Tuning a nanobody against the PpiC domain of PrsA

The target is the PpiC domain of the foldase PrsA from Lactococcus lactis subsp. cremoris. The binding site spans several strands and neighbouring loops, mixing hydrophobic, polar and charged side chains.

Target sequence: QPKVTVQHILTSDEDTAKQVISDLAAGKDFAMLAKTDSIDTATKDNGGKISFELNNKTLDATFKDAAYKLKNGDYTQTPVKVTDGYEVIKMIN

The binder, a 115-residue nanobody, starts as: QLQLVESGGGLVQAGGSMRLSCAASRNISAYSLGWHRQAPGKQRELVAKIVATKPDYADSVKGRFTISRDNTKNTVYLQMNSLKVEDTAVYYCAAREYGMVETYWGQGTQVTVSS

Predicted complex (target, then binder):
């Protein structure tokens, strides 16, 4: 099963996710933004990293779909609305 | 498994106040939390949720109910003010770990609002 690794930042409101995207466009480090801005305490201190296979059944489907559409090194250009808020996702591999 | 136990329900007069508590069996800092209710003959409905520190409310309770969380006590609260007879329901605590699909539920606590 192919596995992807992404970095992600989950925020509770859309404006924070938009600011994260703006900061990324300005060259700020994803890992530092995850540490400061992500509400996901499981991943925020490890650069926002999460790995999963396409057939994973425990992760939010919208999150997985958005992640799989990214090319390596790309990040989402608009916040991705998920059940618990808004995601900014960067494909690593 | 995350276990959730509600408390604080009971009988209250219309116009009164009541505070519900929900104790979690483990750290809740990585969870979105909510209160749902189910009145007799109706579907369970979301009343309030809190993601990190951001609350969101059903229209029917805005301005009357306040959800809050205390991550150091692994507890979520629902302060209910200006109660109406139509608020009578079983109230359930709910939790979902960020990014996950599974919702954990408490056993429910009865709130009865008398006229």
């Amino acid at each position: 099963q192919p596995k992807v690794t992404v970095q992600h930042i989950l925020t509770s409101d859309e404006d924070t996710a938009k600011q994260v995207i703006s900061d990324l466009a300005a060259g700020k480090d994803f890992a530092m933004l995850a540490k400061t801005d992500s509400i996901d305490t499981a991943t925020k201190d490890n650069g926002g990293k999460i790995s999963f296979e396409l057939n994973n059944k425990t992760l939010d489907a919208t999150f997985k779909d958005a992640a799989y559409k990214l090319k390596n090194g790309d990040y989402t250009q608009t916040p991705v609305k998920v059940t618990d808020g808004y995601e900014v996702i960067k494909m690593i591999n | 498994q995350l276990q959730l136990v509600e408390s604080g329900g009971g009988l209250v007069q219309a116009g009164g106040s009541m505070r519900l508590s929900c104790a979690a069996s483990r750290n809740i800092s990585a969870y979105s939390l909510g209160w749902h209710r189910q009145a007799p003959g109706k579907q369970r409905e979301l009343v309030a949720k809190i993601v990190a520190t951001k609350p969101d409310y059903a229209d029917s309770v805005k301005g009357r109910f306040t959800i809050s969380r205390d991550n150091t006590k692994n507890t979520v609260y629902l302060q209910m003010n200006s109660l109406k007879v139509e608020d009578t329901a079983v109230y359930y605590c709910a939790a979902r770990e960020y990014g996950m699909v599974e919702t954990y539920w408490g056993q429910g606590t009865q709130v009865t609002v008398s006229s």

All structures and binding effects here are computed predictions, not measurements. Residues are numbered sequentially along each chain, not by an antibody scheme.

Initially, the binder's CDR1 loop meets target D84, CDR2 rests on S12 and I39, and CDR3 reaches L10, I39, T83, D84 and the stretch from T58 to D60. Each trial makes one swap in the baseline, the best design so far, and only improvements carry forward.

Is the binder improved by V51F?

Prediction: It appears not; binding worsens sharply. Binder V51, in CDR2, rests against target S12. With phenylalanine there is no reliable bound arrangement to inspect, though the ring may simply be too large.

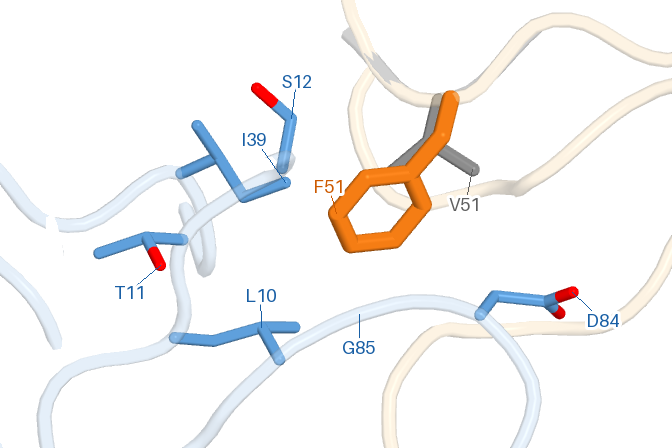
V51F, with the old side chain gray, the new one orange, and target residues including S12, I39 and D84 blue. The close-ups each come from a single predicted structure, whose polar contacts are dashed; the text counts only contacts that most of the models share.

Does V101A loosen the binder's hold?

Prediction: Yes, the hold weakens. Binder V101, in CDR3, makes a backbone hydrogen bond with target T58 and also leans against it. Alanine keeps the bond but loses the packing, and binder Y98 loses contact with target D84.

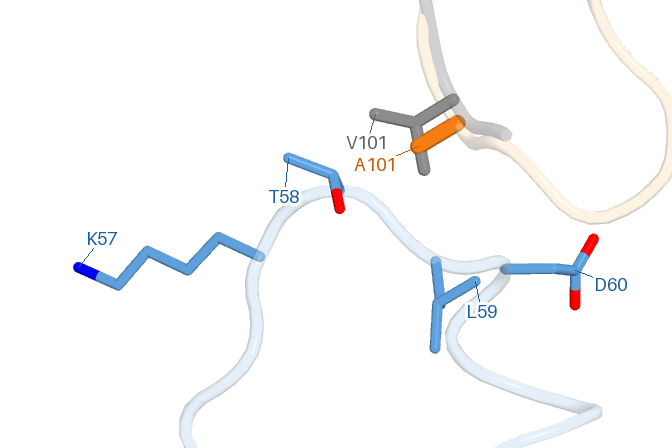
V101A beside target K57, T58, L59 and D60.

Does the G99R variant bind less or more tightly than the baseline?

Prediction: More tightly. Binder G99, in CDR3, offers only a backbone hydrogen bond to target D60. Arginine keeps it, forms a salt bridge with target D40, hydrogen-bonds to H8 and lies against H8, I50 and F63. It seems to fill unused space while pairing with a negative charge. G99R joins the baseline.

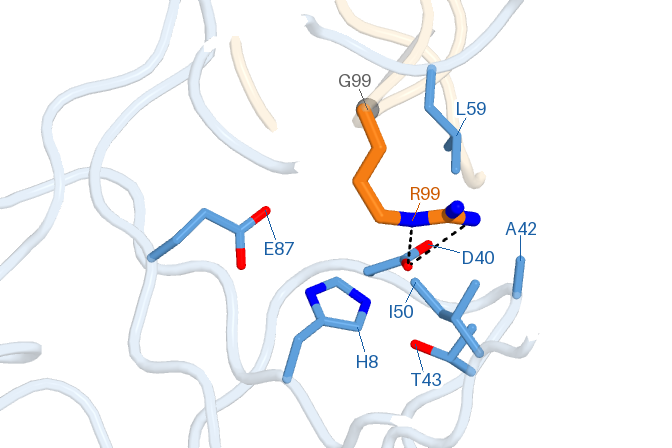
G99R among target residues including H8, D40 and I50.

How does S32H compare with the baseline?

Prediction: It probably does worse. Binder S32, in CDR1, hydrogen-bonds to target D84. Histidine also makes that bond and adds packing, so the contacts do not explain the drop.

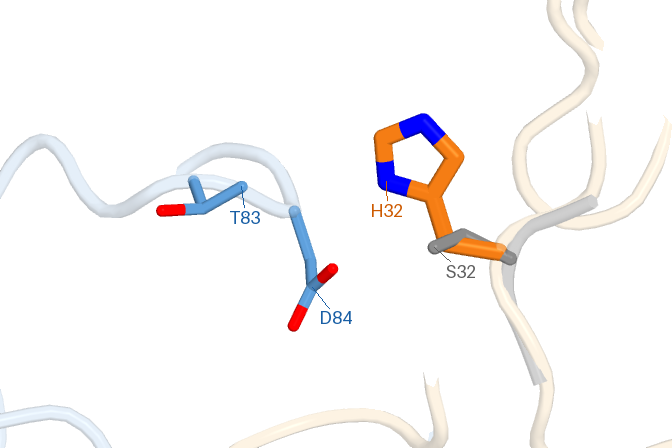
S32H beside target T83 and D84.

Does M100N improve the binder?

Prediction: Apparently not; binding worsens. Binder M100, in CDR3, lies across target T58 and L59. The shorter, polar asparagine only grazes them and D60, suggesting that this patch needs hydrophobic cover.

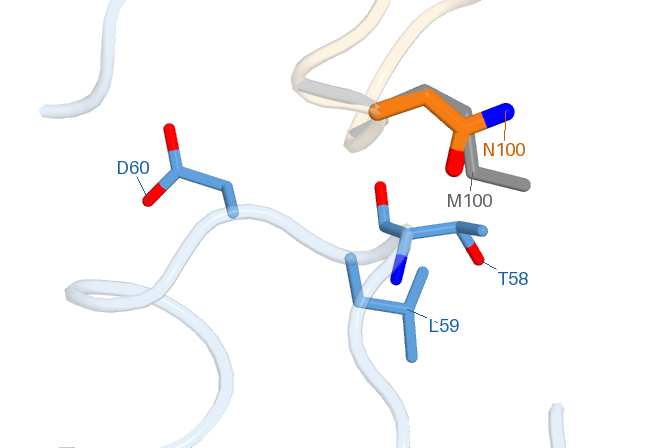
M100N beside target T58, L59 and D60.

Does V101F weaken the grip on the target?

Prediction: Yes, greatly. The backbone bond to target T58 survives, but the ring fails to reproduce valine's packing there. Binder R99 also loses its hydrogen bond to target H8, so the disturbance may spread along the loop.

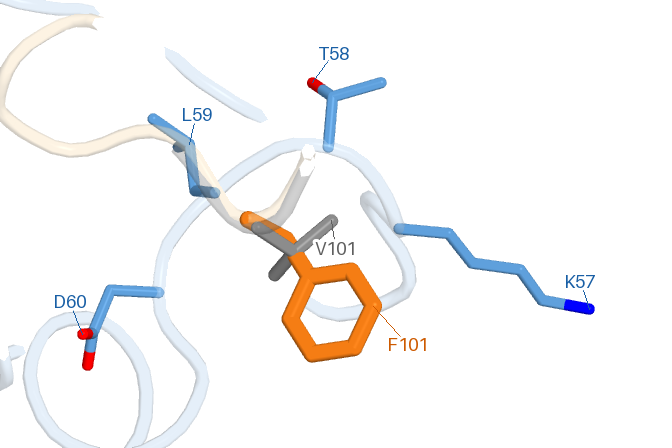
V101F with target residues K57 through D60.

Is binding tighter or looser with V51H?

Prediction: Much looser. In the current baseline, binder V51 sits against target D84. Histidine does too, but binder S32 loses its hydrogen bond to that aspartate, perhaps because the ring crowds their shared corner.

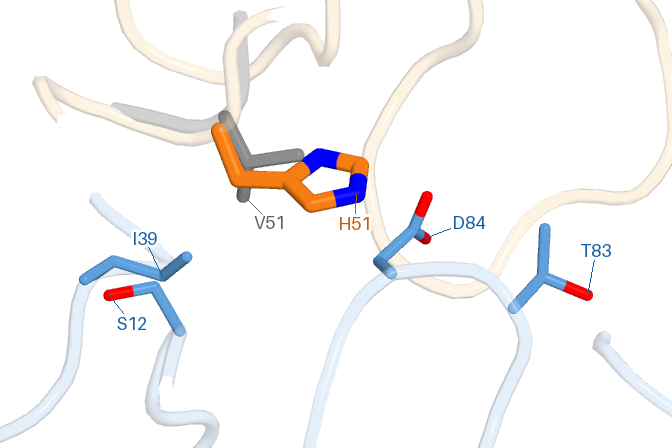
V51H near target S12, I39, T83 and D84.

How does S32N fare against the baseline?

Prediction: It probably falls far short. Like serine, asparagine hydrogen-bonds to target D84. Binder V51 loses its contact with D84, while the backbone of binder S29 gains a bond to target T41. The larger side chain may shift how the loops settle.

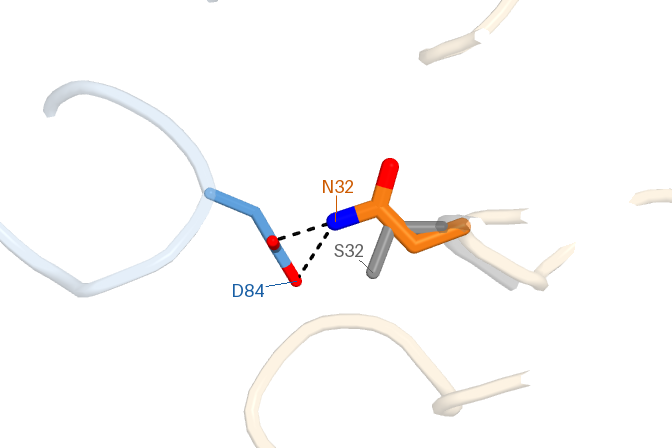
S32N next to target D84.

Is the binder better with V101W?

Prediction: It appears not; binding weakens. Tryptophan retains both the backbone bond and the packing that valine has with target T58, leaving the loss unexplained by contacts.

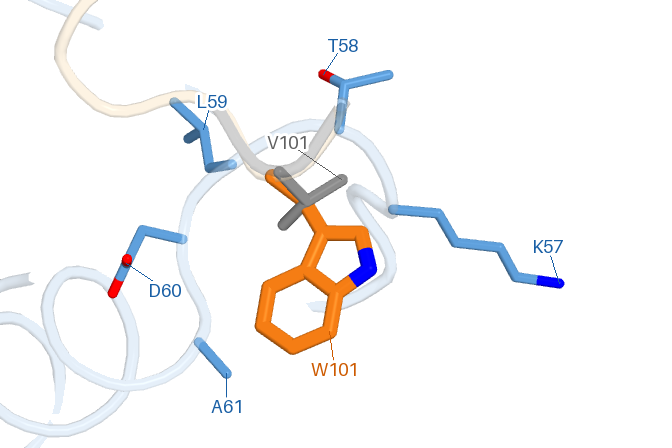
V101W alongside target residues K57 through A61.

Does M100F reduce the binder's hold?

Prediction: No, the hold becomes firmer. Phenylalanine covers target T58 and L59, as methionine does, and its rigid hydrophobic face may fit them better. Elsewhere, binder A30 gains a backbone hydrogen bond to target T41, while binder R99 loses its bond to target H8. M100F joins G99R in the baseline.

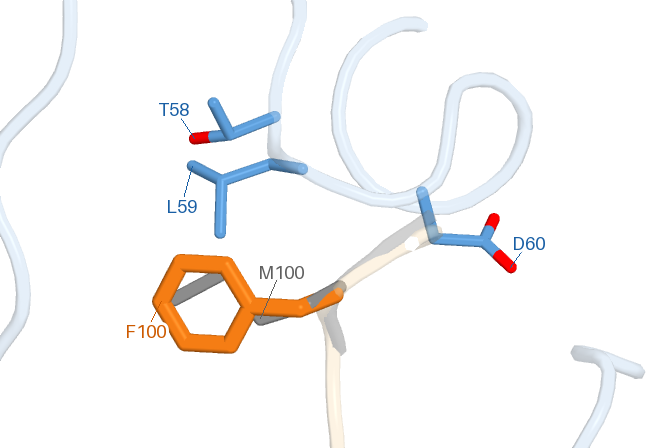
M100F beside target T58, L59 and D60.

Does the R99D variant bind less or more strongly?

Prediction: Far less strongly. Binder R99 pairs with target D40 and rests on H8 and I50, whereas the aspartate variant has no dependable placement. A short, negative side chain probably forfeits those contacts and is repelled by the target's nearby acids.

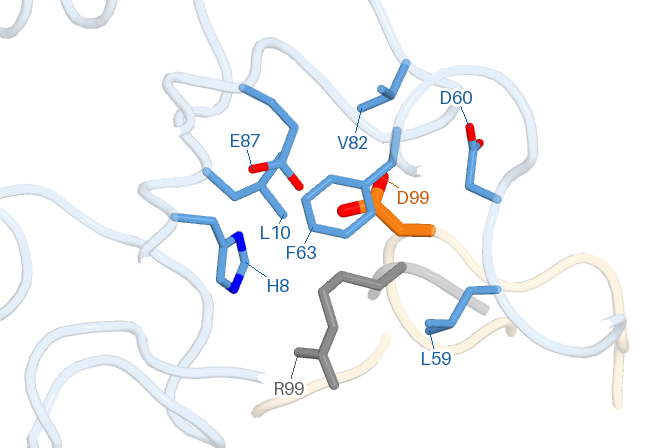
R99D laid onto the earlier design's pose, near target residues including H8, D60, F63 and E87.

How does S32R measure up to the baseline?

Prediction: It probably does far worse. Arginine might seem a natural partner for target D84, yet it hardly reaches that residue, and serine's hydrogen bond is gone. Binder R99 gains a backbone bond to D84 without rescuing the design. Fit seems to matter more than charge here.

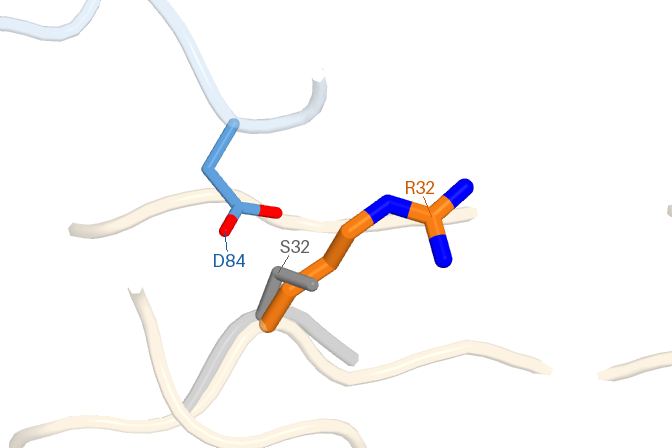
S32R next to target D84.

Is V51I an improvement?

Prediction: It appears not; binding is about the same. Isoleucine keeps valine's contact with target D84 and adds S12, while binder A30 loses its bond to target T41. A similar branched side chain seems tolerated, but the baseline keeps valine.

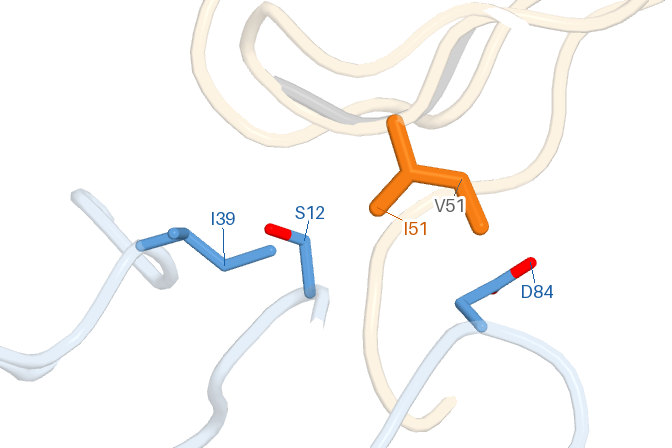
V51I near target S12, I39 and D84.

Does V101D loosen the grip?

Prediction: Yes, the grip weakens. Aspartate preserves the backbone bond to target T58 but gives up valine's packing. It also brings a negative charge close to target D60, where repulsion is likely.

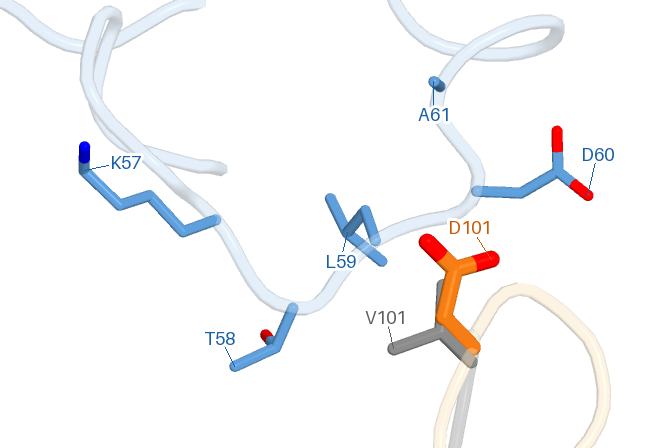
V101D alongside target residues including T58 and D60.

Does R99K make binding weaker or stronger?

Prediction: Stronger. Lysine keeps arginine's salt bridge to target D40, its backbone bond to D60 and its contacts with H8 and I50, and it also touches L59. The slimmer tip may fit more comfortably while supplying the same charge. Lysine replaces arginine in the baseline.

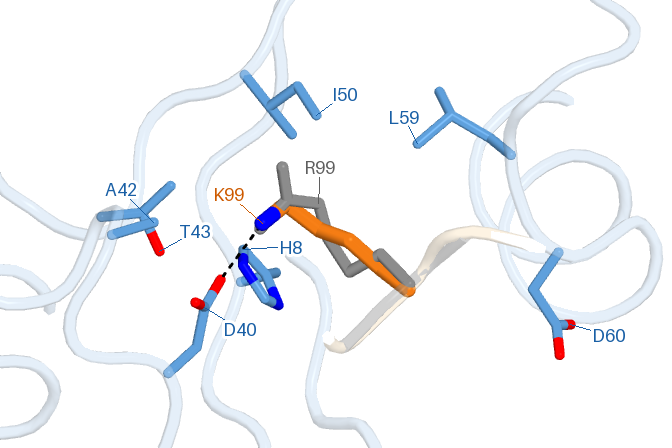
R99K among target residues including H8, D40, I50 and L59.

How does E97Y compare with the baseline?

Prediction: It probably does much worse. Binder E97, in CDR3, only brushes target A42 and D84, whereas tyrosine settles against A42. That added contact does not account for the decline.

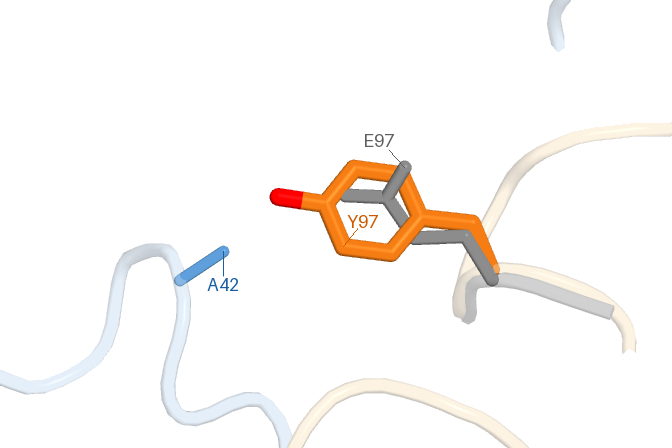
E97Y next to target A42.

The best design carries G99K and M100F relative to the start, and is predicted to bind far better, with a confidently modelled interface.

Final sequence: QLQLVESGGGLVQAGGSMRLSCAASRNISAYSLGWHRQAPGKQRELVAKIVATKPDYADSVKGRFTISRDNTKNTVYLQMNSLKVEDTAVYYCAAREYKFVETYWGQGTQVTVSS

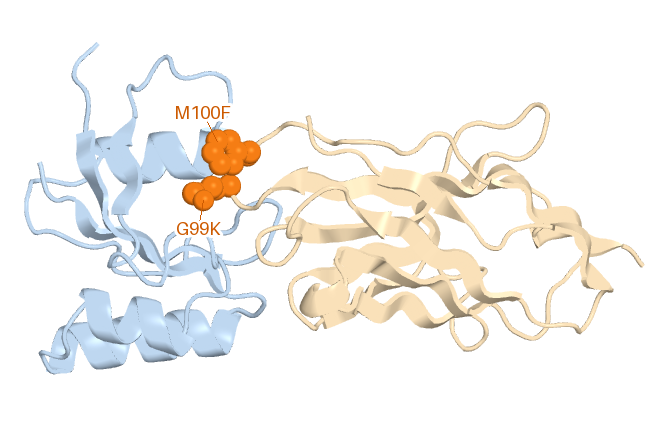
The final complex, with the target pale blue, the binder pale orange, and the changed side chains K99 and F100 as orange spheres.

So what does this target want? The predictions favor an interface built around CDR3. Binder position 99 suits a long, positive side chain, lysine ahead of arginine, that pairs with target D40 and lies against H8, I50 and L59. Position 100 suits a hydrophobic cover for target T58 and L59, with phenylalanine the best tried. At 101, valine beats smaller, aromatic and acidic alternatives. Backbone bonds from binder 99 and 101 fasten the loop to target D60 and T58. Binder R96 pairs with target D84, and binder Y98 contacts L10, I39, D40 and D84, though neither is tested by a swap.

Around that core, the predictions favor restraint: a small serine at binder 32 to bond with target D84, valine or isoleucine at 51, and glutamate over tyrosine at 97. They argue against rings at 51 and 101, larger polar residues at 32, a short polar residue at 100, and negative charge at 99 or 101.